The starting design was a 64-residue minibinder that laid two helices against the ubiquitin-like protein ATG12.

Target: MAAALLAPPASRKVVILFRSTGDAPILKQSKFKIAAGERFSKVIEFLRRQLHRDTLFLYVNSAFSPSPDDLIADLADAFAVDGKLIVNYACTHAWG

Starting design: QSMRERMIERAKVNLEELAEFIRKLTRKAEEPGLSAKERRMINSDFRVMYELQKLAIEALRELQ

Modelled complex:
Amino acid sequence: MAAALLAPPASRKVVILFRSTGDAPILKQSKFKIAAGERFSKVIEFLRRQLHRDTLFLYVNSAFSPSPDDLIADLADAFAVDGKLIVNYACTHAWG
Amino acid sequence: QSMRERMIERAKVNLEELAEFIRKLTRKAEEPGLSAKERRMINSDFRVMYELQKLAIEALRELQ
Repeated sequence: MAAALLAPPASRKVVILFRSTGDAPILKQSKFKIAAGERFSKVIEFLRRQLHRDTLFLYVNSAFSPSPDDLIADLADAFAVDGKLIVNYACTHAWG
Repeated sequence: QSMRERMIERAKVNLEELAEFIRKLTRKAEEPGLSAKERRMINSDFRVMYELQKLAIEALRELQ
């Protein structure tokens, strides 16, 4: 849908699908809907509130580690499939 | 900046962050008096760090 991909980022919603790796906790709610005009820091903040771990490592497309400042619209344009952006997360223990 | 260039830049930053975390884990692992539970937690964290490091290195190879 070419017209939908050209919509202003602020009017568009993106579905984040979280996938745990290693011993990271499985979320009760693995879907997170976010406005495309938001920054990746919102995804990080959401995941931190759901988890009781000090350190999170998030990546998309198997290996890309987004910056907190990345625009959700840009990440979705580059990596989403069927309007869904898969975000893998790994955790470490509370060592700081 | 192209997406490819951004991905390369991010992978390099990520490797630096992982290296620093590995150094912190190494210092933690050298502390006296670690319990068996603490040792297992440190070992699990090393495995996560090395897996993430492998992913970042592989990403750089594919992009360059």

All structures here were predicted, and every verdict on binding was computed from them rather than measured.

On the binder's first helix, M3, R6, M7 and R10 gathered around target F64 and F79, while L18 touched target F57. The second helix set M49, L52 and L55 against a strand carrying target F57 and Y59, and its D45 hydrogen-bonded to H93 and W95 in a target loop. Each trial edited the best design so far, called the template.

The first trial made K28->F, replacing a lysine that rested against target W95. With this edit, the binder was predicted to grip about the same, so the template stayed. The phenylalanine reached target W95 and G96, but the extra contact apparently added little.

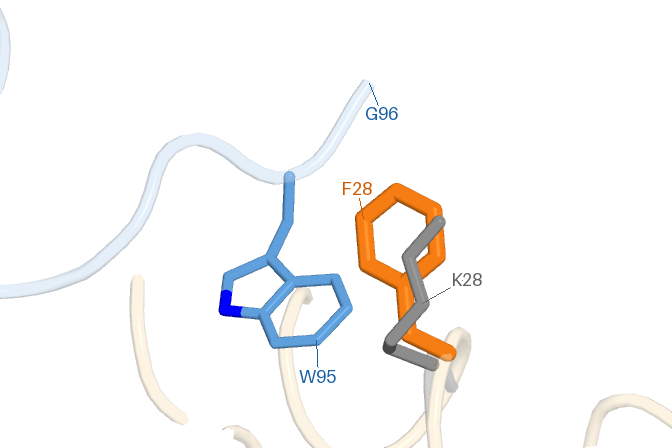
K28->F beside target W95 and G96, with the old side chain gray, the new one orange and target residues blue. In every panel, a dashed line is a polar contact in that particular model; some don't hold up in repeat predictions, and the text doesn't count them.

M41->Y changed a methionine lying against target H93 and W95. Following the edit, predicted binding was essentially unaltered, and it was not kept. Tyrosine met the same partners, suggesting that either side chain could cover this loop.

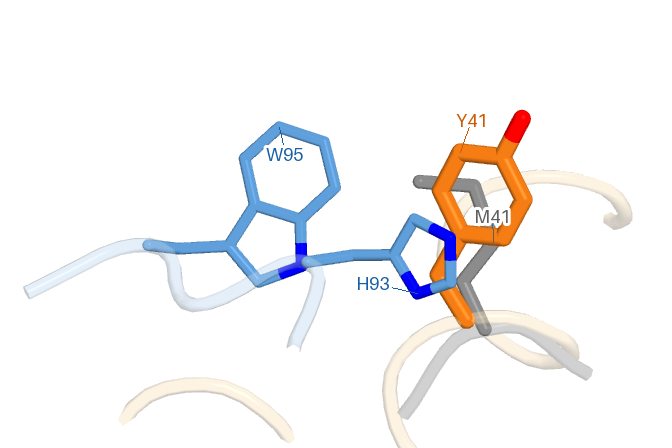
M41->Y with target H93 and W95.

F46->L/L52->F swapped residues on the second helix, where F46 had no steady partner and L52 sat among target F57, Y59 and A90. For predicted binding, the pair was harmful. F52 kept those neighbours and may have fitted them less comfortably, though the edit at 46 could also have contributed.

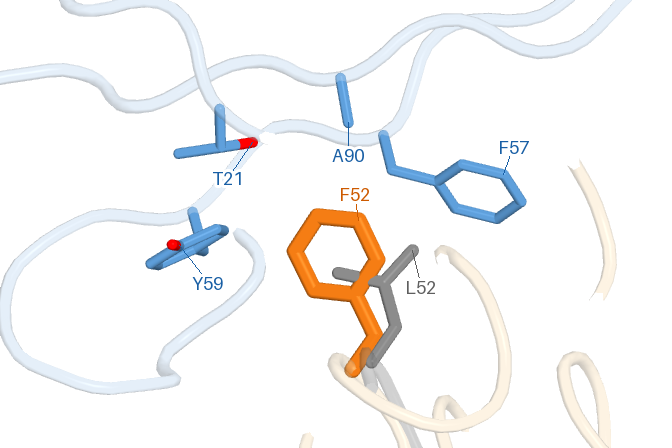
L52->F among target T21, F57, Y59 and A90.

M7->Y/F21->Y/E38->F altered residues touching target F64 and F79, T55 and T92, and W95, respectively. With these edits, the binder was expected to grip far worse. It found no reliable placement, so no contacts could explain the loss.

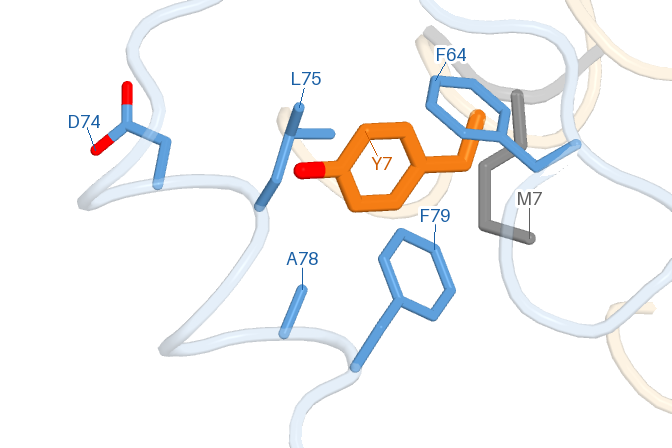
M7->Y with target F64, A78 and F79.

R6->M/M7->R/R10->Q reworked the cluster around target F64, where R6 also formed a salt bridge with target D70, M7 touched F79, and R10 hydrogen-bonded to the target backbone. Following these edits, modelled binding was reduced. R7 and Q10 still touched F64, but M6 had no steady contact. Losing the bridge or putting a charge beside aromatic rings could have been responsible.

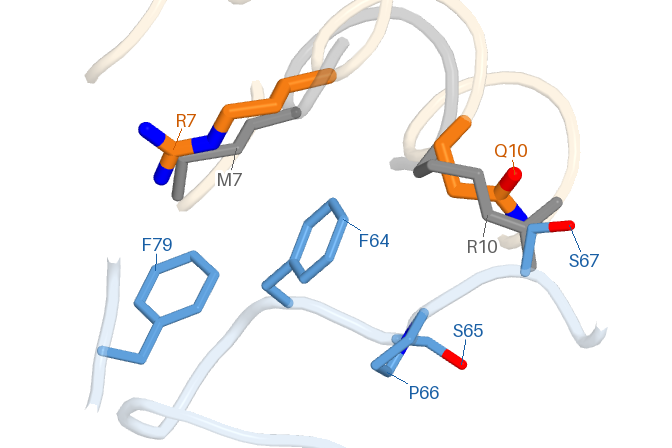
R10->Q and M7->R near target F64, S65, S67 and F79.

L18->Y/V48->T changed a leucine on target F57 and a valine that grazed target A90 and C91. For predicted binding, the pair was beneficial, and it became the template. Y18 stayed on F57, while T48 met target T92. Ring-to-ring packing and a small polar group beside the loop were both plausible gains, but the trial did not separate them.

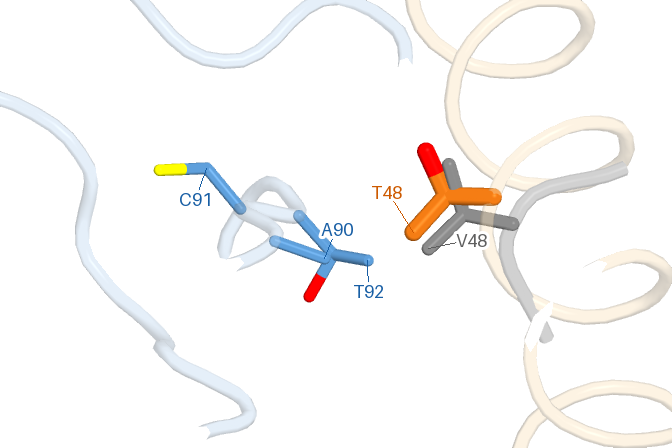
V48->T beside target A90, C91 and T92.

L25->M/L55->E replaced leucines touching target W95 and Y59, respectively. With both edits, the binder was predicted to grip worse. M25 retained W95, but E55 left Y59 and only skimmed target S62 and A63. A carboxylate was probably a poor substitute for nonpolar cover over that ring.

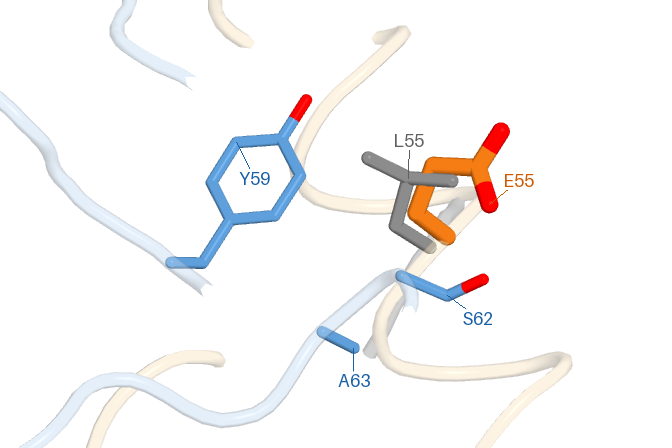
L55->E with target Y59, S62 and A63.

A11->I enlarged a first-helix alanine that had no steady target contact. Following the edit, computed binding was about the same, and the template kept alanine. Isoleucine only brushed target A63, perhaps too lightly to matter.

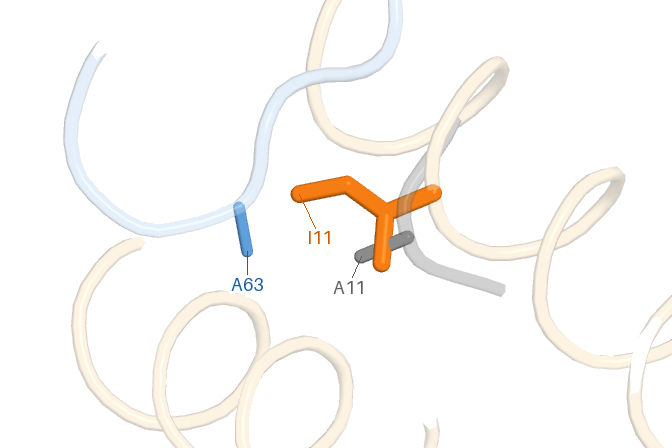
A11->I near target A63.

L55->V shortened the leucine resting on target Y59. For predicted binding, this was inconsequential, and leucine stayed. Valine held on to Y59 and also met target A63, suggesting that a smaller nonpolar group could do the job.

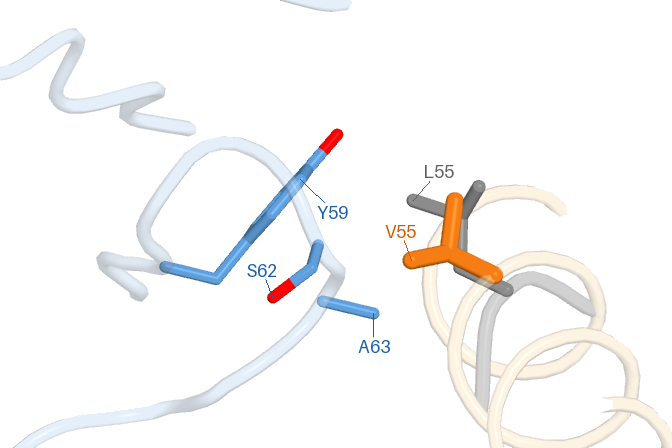
L55->V with target Y59, S62 and A63.

R10->Q, now alone, replaced an arginine that lay on target F64 and hydrogen-bonded to the backbone of target S65. With this edit, the binder was predicted to grip better, giving a new template. Glutamine touched both residues, and binder N14 gained a hydrogen bond to S65. The shorter, neutral side chain may have let its neighbour settle against the loop. This also hinted that the earlier triple edit had suffered from its changes at 6 or 7.

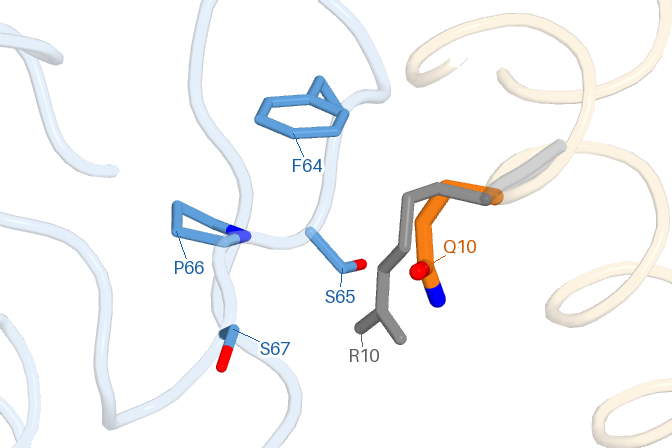
R10->Q beside target F64, S65, P66 and S67.

R6->W/K24->I changed the arginine that touched target F64 and paired with D70, along with a lysine lacking any steady partner. Following these edits, predicted binding was sharply reduced. W6 kept F64 but lost the salt bridge, I24 merely grazed target W95, and binder M3 came away from target F64 and F79. The missing charge pair was again a likely contributor.

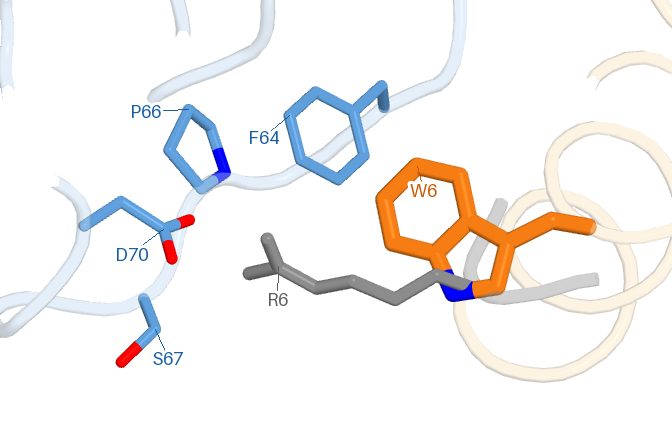
R6->W with target F64, P66, S67 and D70.

Y18->I/L52->I edited residues that shared target F57, with L52 also reaching target Y59 and A90. For modelled binding, this was very harmful. I18 had no steady contact, and I52 retained only F57. Isoleucine branches close to the backbone and may have lacked the reach or shape to cover these strands.

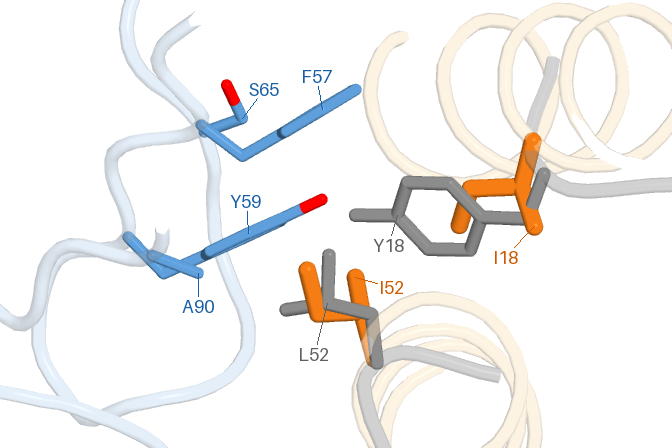
L52->I and Y18->I with target F57, Y59, S65 and A90.

A11->I returned on the template carrying Q10, where the alanine still had no steady partner. With the edit, the binder was expected to grip about the same, so it was not retained. I11 now rested against target A63, but binder M3 lost target F64, possibly cancelling any gain.

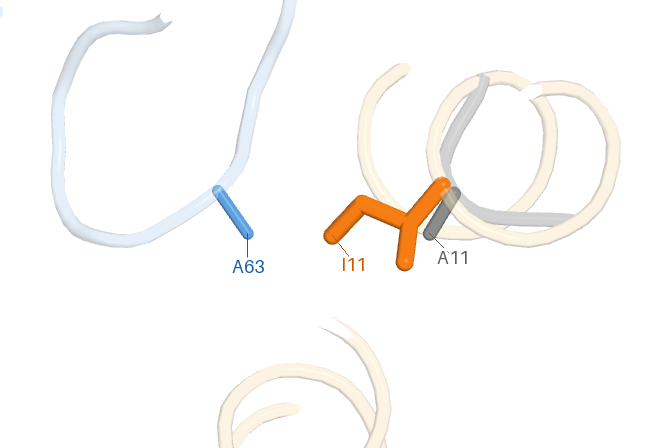
A11->I beside target A63.

M49->S/L55->Q put polar groups in place of residues covering target F57 and Y59, respectively. Following these edits, computed binding was reduced. S49 lost its contact, while Q55 stayed against Y59 and hydrogen-bonded to it. That bond apparently could not repay the loss of nonpolar surface.

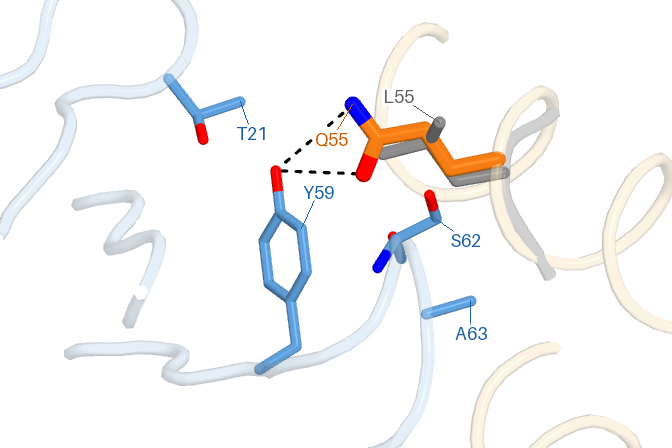
L55->Q with target T21, Y59, S62 and A63.

A11->I/V13->I/F21->I changed two residues without steady partners and a phenylalanine touching target T92. For predicted binding, the set was beneficial, and all three entered the template. I11 met target A63, I13 made no steady contact, and I21 switched to target F57. Binder M49 also gained target T92, and binder E51 gained target T21. Since A11->I alone had been neutral, repacking around position 21 was a reasonable explanation, though it was never isolated.

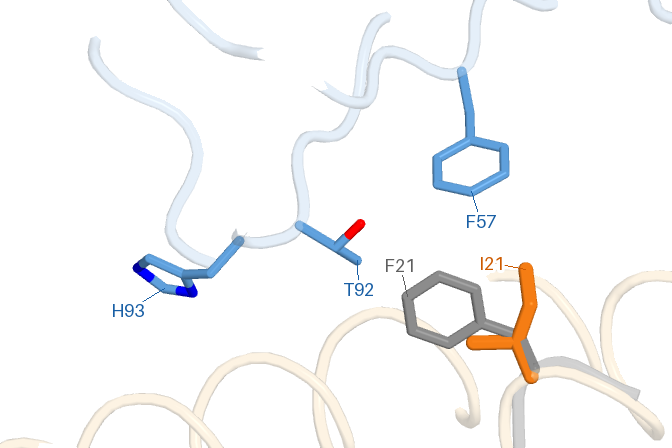
F21->I with target F57, T92 and H93.

M3->V/R6->K/M41->K altered the residues contacting target F79, F64 and D70, and H93 and W95, respectively. With these edits, the binder was predicted to grip far worse. Its position on the target became too uncertain to read contacts from, leaving the cause unresolved.

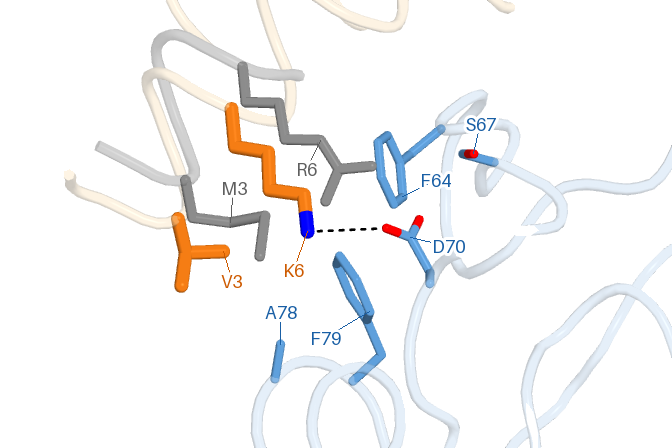
R6->K and M3->V with target F64, D70, A78 and F79.

M7->F/Q10->S replaced a methionine spanning target N61, F64 and F79 and a glutamine on F64. Following the pair, modelled binding was reduced. F7 traded target F79 for A63, while S10 kept F64 and hydrogen-bonded to the backbone of target S65. A rigid ring may have been less able than flexible methionine to reach both phenylalanines.

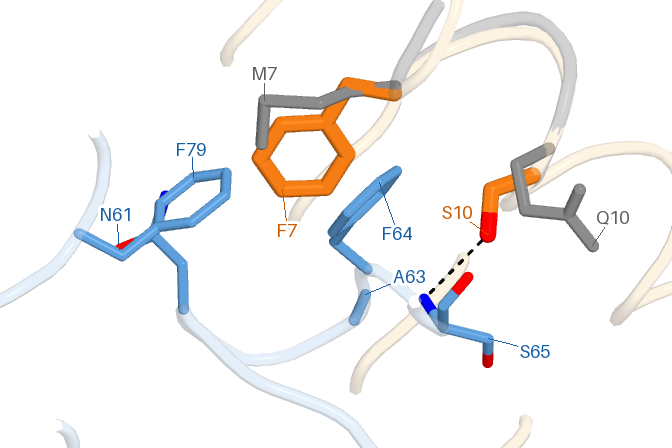
M7->F and Q10->S with target N61, A63, F64, S65 and F79.

K28->R/L52->F/L55->V changed the lysine on target W95, the leucine among target F57, Y59 and A90, and the leucine on Y59. For predicted binding, the combination was very harmful. The new residues kept those partners, with F52 adding target L58 and V55 adding A63, yet binder M3, R6 and M7 each lost a contact. Extra bulk at 52 may have shifted the binder and loosened its first helix.

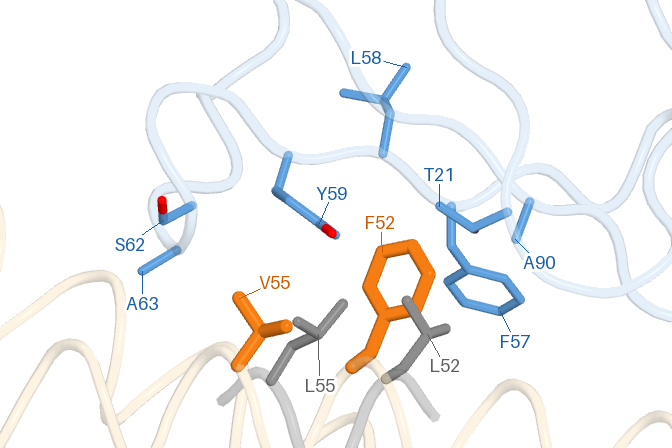
L52->F and L55->V with target F57, L58, Y59, A63 and A90.

The best design overall carried R10->Q/A11->I/V13->I/L18->Y/F21->I/V48->T. It had a confidently modelled interface and was predicted to bind far better than the start.

Final design: QSMRERMIEQIKINLEEYAEIIRKLTRKAEEPGLSAKERRMINSDFRTMYELQKLAIEALRELQ

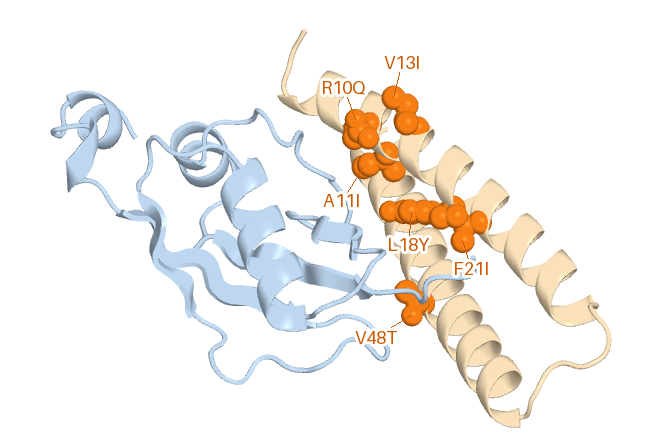
The final complex, with the target pale blue, the binder pale orange and side chains that differ from the start as orange spheres.

The predictions favored a binder that covered target F57 and Y59 with well-fitted, largely nonpolar side chains: tyrosine at 18, isoleucine at 21, methionine at 49, leucine at 52, and leucine or valine at 55. Around target F64 and F79, they favored keeping methionines at 3 and 7, with arginine at 6 to pair with target D70. Glutamine at 10 was the only gain traced to a single edit. Along target T92, H93 and W95, the best design placed T48 and the hydrogen-bonding D45, which was never edited, while aromatic rings at binder positions 28 and 41 brought no advantage.

The predictions disfavored designs that replaced R6 or M7, put phenylalanine or isoleucine at 52, or made 49 or 55 polar. Each of those edits came with others, so they are best read as warnings about likely causes.